How can an antibody complement a surface that mixes greasy side chains with both kinds of charge? The target is the rRNA maturation RNase YbeY from Candidatus Harrisonbacteria, possibly just one domain of it. The site offers aromatics (Y41, F47, Y75), strand glutamates (E39, E73) and a charged loop (R63, D65, K67). All complexes here are modelled, and all binding outcomes are predictions drawn from them.

Target: MKYGSVIVTEKKLEAYKKETAALVRRFLRLMGENDGYVEIYLVGNKFMEKNVLSFPAPNDVPRPDIKGKMLGEVYLNPIYIKSKKENFKYMLIHGLLHLLGYDHKRKTDRIVMEQKENELLVLLLDRQHPKKGKRT

Starting antibody Fv: VH: QVQLQESGPGLVQPSQSLSITCTVSGFSLTDYGVHWVRQSPGKGLEWLGVIYYNGKTNYNAAFISRLSISKDNSKSQVFFKMNSLQTNDTAIYFCVRFRPRPGGLDYWGQGTLVTVSA VL: DVLMTQTPLSLPVSLGDQASISCRSSQTLKNRRGRPRIEWYLQKPGQSPKLLIYKVFFQASGVPDRFSGSGSGTDFTLKISRVEAADLGVYYCFQAFQRPRTFGGGTKLEIK

Structure prediction before any mutation:
Amino acid sequence: MKYGSVIVTEKKLEAYKKETAALVRRFLRLMGENDGYVEIYLVGNKFMEKNVLSFPAPNDVPRPDIKGKMLGEVYLNPIYIKSKKENFKYMLIHGLLHLLGYDHKRKTDRIVMEQKENELLVLLLDRQHPKKGKRT
Amino acid sequence: QVQLQESGPGLVQPSQSLSITCTVSGFSLTDYGVHWVRQSPGKGLEWLGVIYYNGKTNYNAAFISRLSISKDNSKSQVFFKMNSLQTNDTAIYFCVRFRPRPGGLDYWGQGTLVTVSA
Amino acid sequence: DVLMTQTPLSLPVSLGDQASISCRSSQTLKNRRGRPRIEWYLQKPGQSPKLLIYKVFFQASGVPDRFSGSGSGTDFTLKISRVEAADLGVYYCFQAFQRPRTFGGGTKLEIK
């Protein structure tokens, strides 16, 4: 995959792989990250009891093994997301925005990130899905 | 099928140079780095160095003064050269593909035994 | 260099036993906002090493669920929940986080 890898860590999560890869590719194209590369780990509750964790790539740690610009890693738990009645695609977009430097620590930053999330939902996702869950 | 195969001299005398050719198939050297690892009874597994997809190299500091790794992408070959061999360099030498996504040394050659003996 | 110390050096078991192998690094592996790059390899007699676990926790393709990895900081563990004959051999931990990359000394899993 040009824009990233989707790593399935448990057999039951294989069903999410194709959808995740397609969304990542579309997200990175829309955000102008033509050289961007991300790693998405589909994990279960054994690894984490959370919906999504994001780890932006540090600027000072080279990845000479990777073609393009390593943006970071996202760990996504579809089982947890479903159990909390949250939107899977929304949580993935949220995690990806963190890799691009969006955050929600300050009120003004949260507003900007939420505006971007809503824009992307119109372009990529079903807007009727409720937004739930803790974000990191 | 991903495959790596080492071809080396078998027997080398002390102070001589070692040359090993790693021939790969099932993947492109323009997409994957190749690492070199050796295995000896005295020191177990030792990481020696790497040549990345773009031709840049990185060597274990303990070997940097006498180790050179190069490749020919069009021939699907990686070349390992180590100078000034001594008897404690006797080992099985492996070339290994590194999987950059999500990481790990996922395909190993069969290894080639190099014996350094007077 | 980061020294990776494995214990025990030899682990005799009966088939069906649980097995646990420890790997300790000489330095706290740096937290880079991602998982540490600790890998586990199995070398069966007469074979090359094979990747079992990557990024501390995750089974490589084709690796049974009875293999699990855990740990953080300086202490890392490989567990095998029910040892089978195919699991016998030498297990190596490997850190790919700091240069030079270093292997542990190995743990031989063998029948009592």

H: and L: mark the binder's heavy and light chains, each numbered sequentially. Target residues have no prefix. The starting design is the first running best.

## Mutant 1

Would H:F98G with L:R33N outcompete the running best?

Prediction: Plausibly not; they look evenly matched. In CDR-H3, glycine gives up the ring's packing on D65. In CDR-L1, arginine only grazes P56, while asparagine rests on P58. Either both changes matter little or they cancel. Neither is kept.

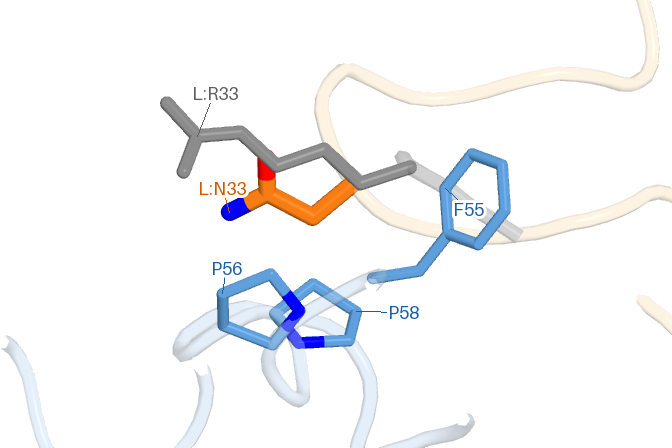
L:R33N near F55, P56 and P58, with the old side chain gray, the new orange and target residues blue. Dashes in these pictures mark polar contacts in a single prediction; only those that persist from model to model count as bonds in the text.

## Mutant 2

Will the target be bound less tightly after L:K55M and L:F58K?

Prediction: Yes, far less tightly, and both are dropped. In CDR-L2, L:K55 forms salt bridges with E39 and E73 and hydrogen-bonds to Y41, while L:F58 lies against T9, Y41, V43, F47 and Y75. The mutant cannot be placed reliably. Losing a charge partner and putting charge on a greasy patch could each be responsible.

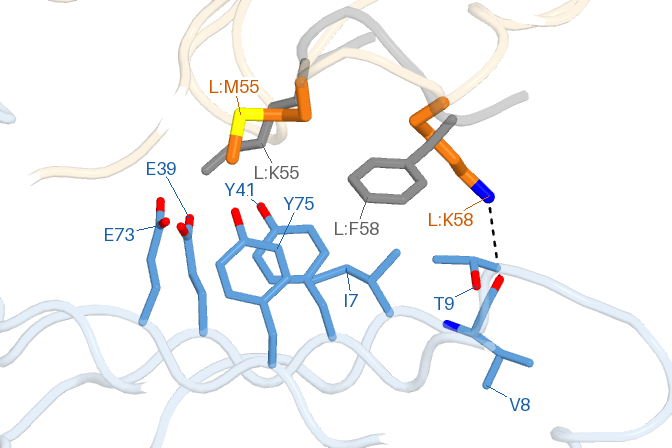
L:K55M and L:F58K among T9, E39, Y41, E73 and Y75.

## Mutant 3

Say whether L:F57L hurts or helps binding.

Prediction: Neither. Leucine touches F47 just as phenylalanine does, so this CDR-L2 contact apparently needs no aromatic ring. The running best stands.

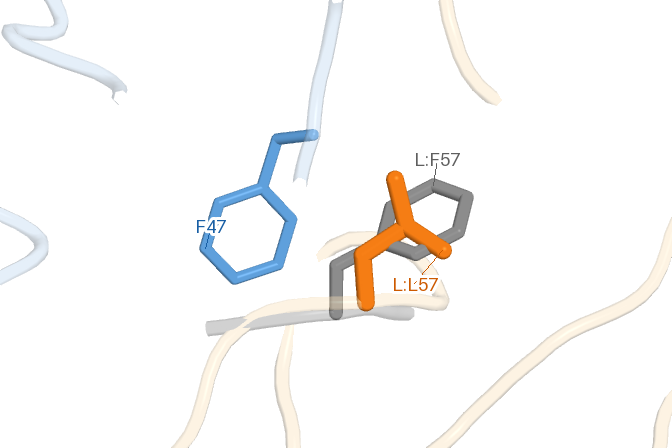
L:F57L beside F47.

## Mutant 4

Would H:Y53F with L:G34K outcompete the running best?

Prediction: Plausibly not; they are about level. The CDR-H2 ring meets D65 and K67 with or without its hydroxyl. In CDR-L1, lysine reaches V61 where glycine has no lasting contact. New salt bridges, L:R33 to D60 and L:R35 to E73, bring no net gain, and H:P102 leaves Y41. Neither mutation is kept.

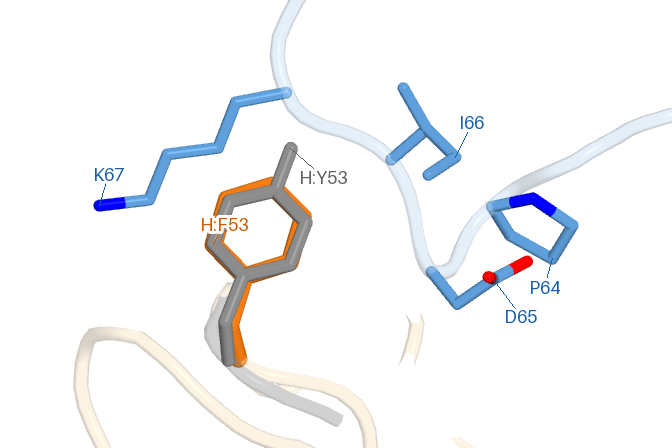
H:Y53F beside P64, D65, I66 and K67.

## Mutant 5

Will the target be bound less tightly after H:Y53F and L:R35L?

Prediction: No, more tightly. H:F53 adds I66 to its contacts. In CDR-L1, arginine touches Y75, whereas leucine touches both Y75 and F47, plausibly a better match for this aromatic patch. The gain comes despite L:K55 losing its E39 salt bridge and Y41 hydrogen bond. Both mutations enter the running best.

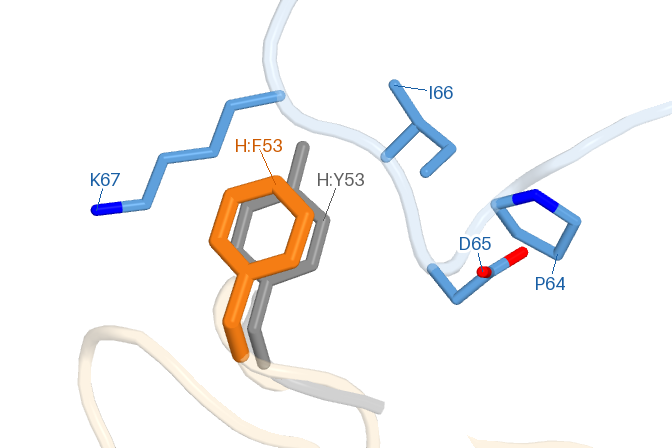
H:Y53F against the loop from P64 to K67.

## Mutant 6

Say whether L:F97V hurts or helps binding.

Prediction: Helps, and it is carried forward. Neither side chain at this CDR-L3 position holds a steady target contact, so direct packing cannot explain the result. L:L35 gains a backbone hydrogen bond to Y75, hinting that the neighbouring loop settles differently.

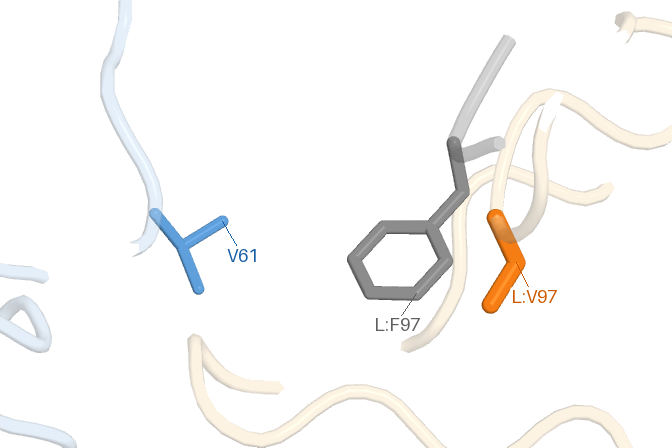
L:F97V with target residue V61.

## Mutant 7

Would H:R101G outcompete the running best?

Prediction: Yes, plausibly it would. The CDR-H3 arginine packs against and hydrogen-bonds to S5 and Y37. Glycine instead makes backbone hydrogen bonds to R63 and D65, while H:P100 gains packing on D65 and H:P102 on Y41. Removing bulk may let the loop seat more closely. Glycine is kept.

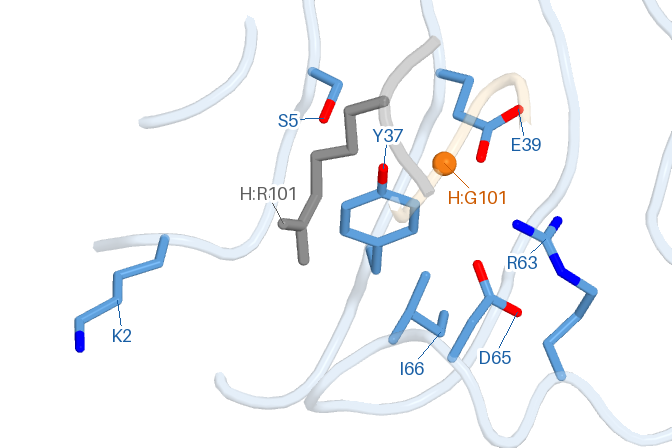
H:R101G among S5, Y37, E39, R63 and D65.

## Mutant 8

Will the target be bound less tightly after H:F53Y?

Prediction: No, about equally tightly. Both rings lie on D65, I66 and K67. The hydroxyl seems immaterial, which points to L:R35L as the source of mutant 5's gain. H:F53 stays.

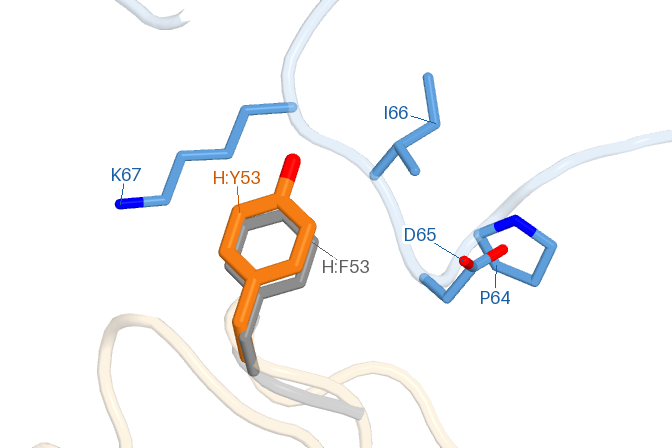
H:F53Y beside D65, I66 and K67.

## Mutant 9

Say whether H:G101Y with L:Q98R hurts or helps binding.

Prediction: Hurts, so both are dropped. Tyrosine spreads over S5, Y37, E39 and I66 but forfeits glycine's backbone hydrogen bonds, and L:R37 loses a salt bridge to D65. In CDR-L3, neither L:Q98 nor L:R98 steadily touches the target. Renewed bulk at H:101 is the likelier cause, though it is not tested alone.

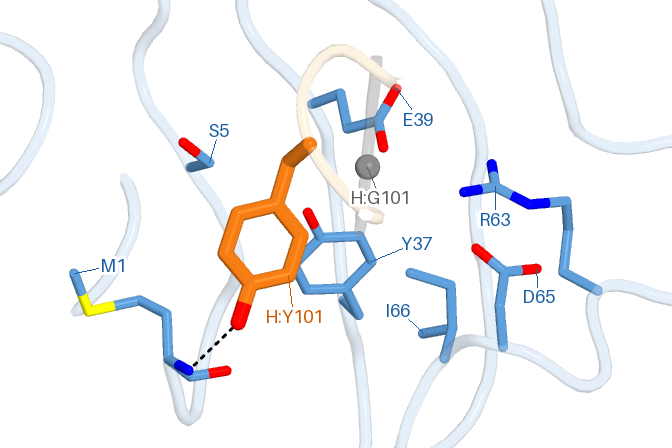
H:G101Y among S5, Y37, E39, R63, D65 and I66.

## Mutant 10

Would H:F98Y outcompete the running best?

Prediction: Plausibly not; they look evenly matched. Either ring rests on D65. The L:R37 salt bridge to D65 disappears without evident cost. The running best is unchanged.

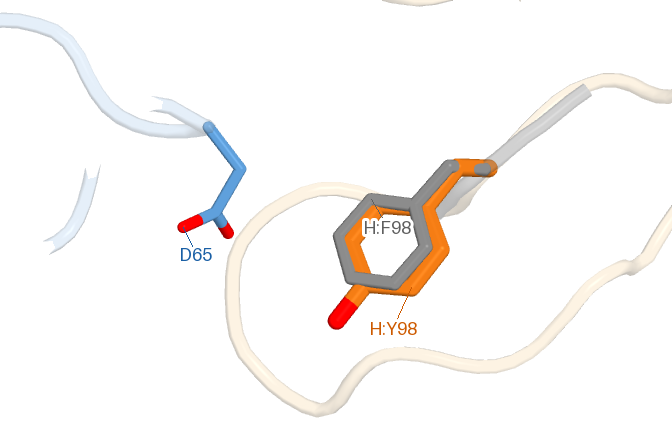
H:F98Y beside D65.

## Mutant 11

Will the target be bound less tightly after H:F98W and L:G34M?

Prediction: No, about equally tightly. Tryptophan only brushes D65, and H:P100 loses its packing there. Methionine settles on A57 and E73, where glycine merely skims F55 and E73. Gains and losses may balance, and neither mutation is kept.

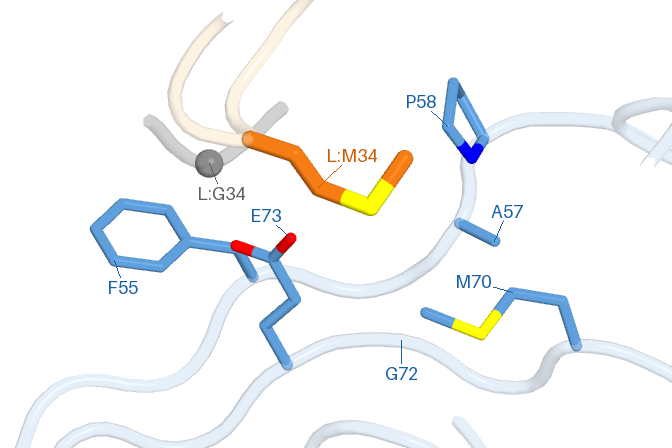
L:G34M near F55, A57 and E73.

## Mutant 12

Say whether H:F98K with L:G34W hurts or helps binding.

Prediction: Hurts, and both are dropped. Lysine hardly reaches D65, despite their opposite charges. Tryptophan covers F47, M48, L53, F55 and Y75, but H:G101 loses its hydrogen bond to R63, H:P100 leaves D65, and L:R33 approaches the like-charged R63. The large ring may displace the binder, though the lysine could share the blame.

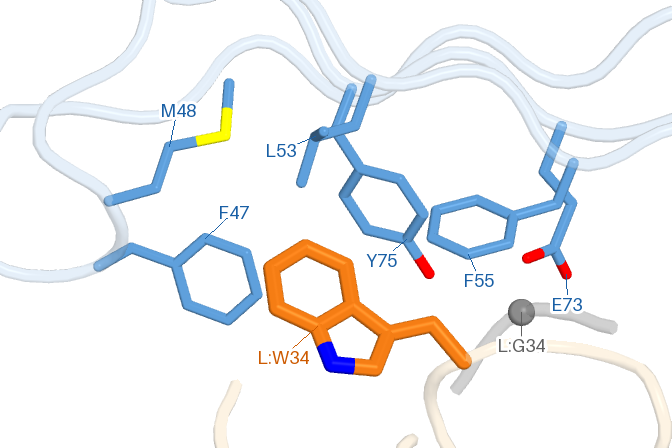
L:G34W among F47, M48, L53, F55 and Y75.

## Mutant 13

Would L:R37Y outcompete the running best?

Prediction: Plausibly not; they are about level. This CDR-L1 arginine pairs with D65 but sits close to the positive R63. Tyrosine removes both attraction and repulsion and hydrogen-bonds to R63, apparently an even trade. Arginine stays.

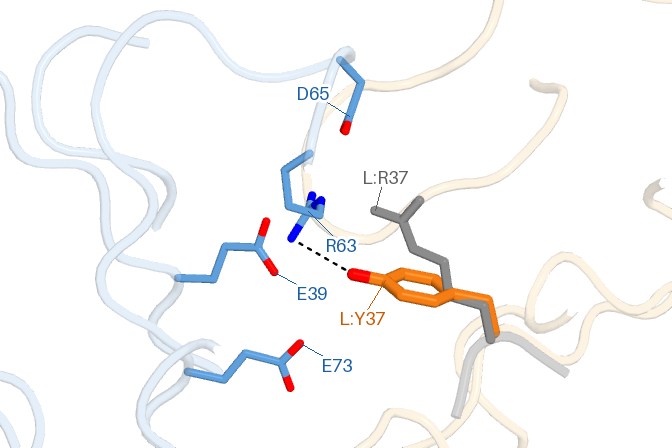
L:R37Y among E39, R63, D65 and E73.

## Mutant 14

Will the target be bound less tightly after H:D31W and H:Y52T?

Prediction: Yes, far less tightly. In CDR-H1, tryptophan gives up aspartate's salt bridge with K67 and lies on P62 and P64. In CDR-H2, threonine loses tyrosine's contact with P64. Both holds on this target loop go together, so their shares are unknown. Neither mutation is kept.

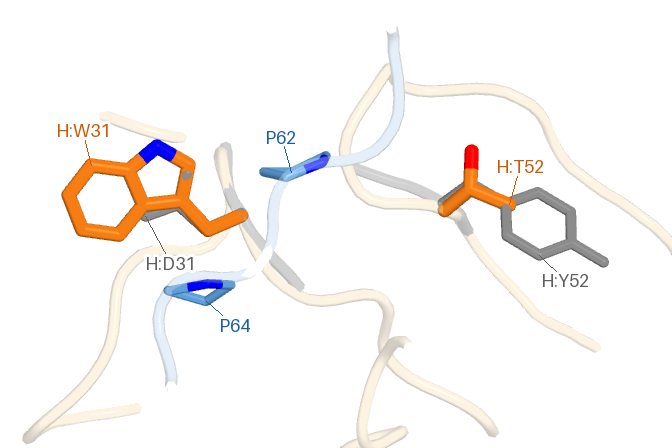
H:D31W and H:Y52T near P62 and P64, with the old binder laid onto the new pose.

## Mutant 15

Say whether H:F98Y with H:G101S hurts or helps binding.

Prediction: Helps, and both are kept. H:Y98 no longer holds D65. Serine trades glycine's backbone bonds for hydrogen bonds to Y37 and E39, while H:P100 bonds to R63 and L:R37 pairs with E39. Since H:F98Y alone is neutral, the small, polar serine probably supplies the gain.

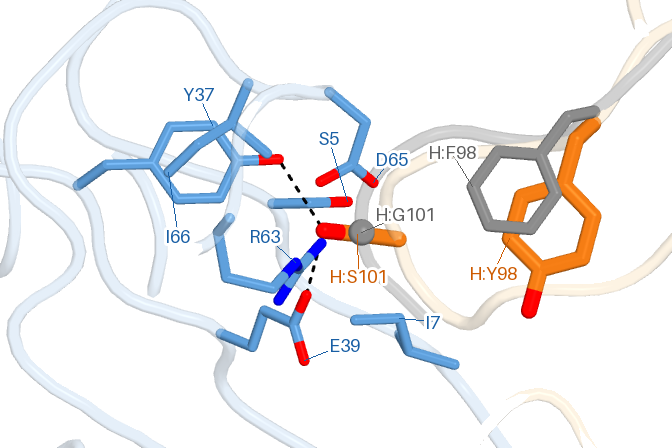
H:G101S and H:F98Y near Y37, E39, R63 and D65.

## What the target wants

The best design carries H:Y53F, H:F98Y, H:R101S, L:R35L and L:F97V. Its interface is confidently modelled, and it is predicted to bind far better than the start.

Final design: VH: QVQLQESGPGLVQPSQSLSITCTVSGFSLTDYGVHWVRQSPGKGLEWLGVIYFNGKTNYNAAFISRLSISKDNSKSQVFFKMNSLQTNDTAIYFCVRYRPSPGGLDYWGQGTLVTVSA VL: DVLMTQTPLSLPVSLGDQASISCRSSQTLKNRRGLPRIEWYLQKPGQSPKLLIYKVFFQASGVPDRFSGSGSGTDFTLKISRVEAADLGVYYCFQAVQRPRTFGGGTKLEIK

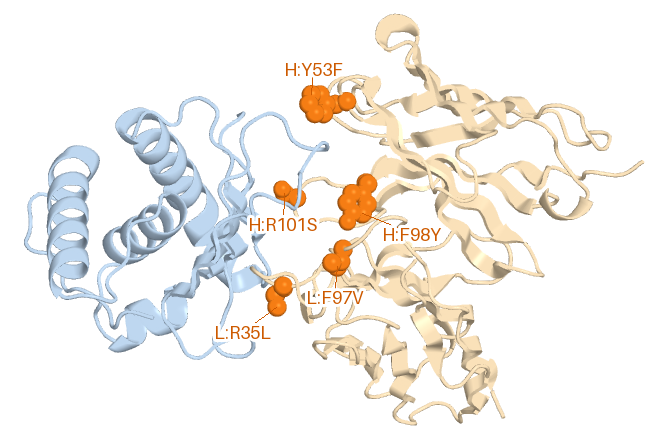
The final complex, with the target pale blue, the binder pale orange and side chains that differ from the start as orange spheres.

The predictions favor hydrophobic side chains on the patch around F47 and Y75: leucine at L:35, phenylalanine at L:58, and either at L:57. Beside them, L:K55 supplies a positive partner for E73. On the target's charged loop, they favor retaining H:D31 against K67 and aromatic rings at H:52 and H:53. The evidence for L:K55, L:F58, H:D31 and H:Y52 comes only from paired mutations.

Between its two prolines, H:101 does best when small, particularly as a serine bonding to Y37 and E39. Valine at L:97 seems to help indirectly, while H:98 and L:37 tolerate some variety.

The models argue against bulk at H:101, against pairing L:W34 with H:K98, and against stripping the native charge and ring from L:55 and L:58, or from H:31 and H:52. A side chain that touches more of this target does not necessarily improve predicted binding.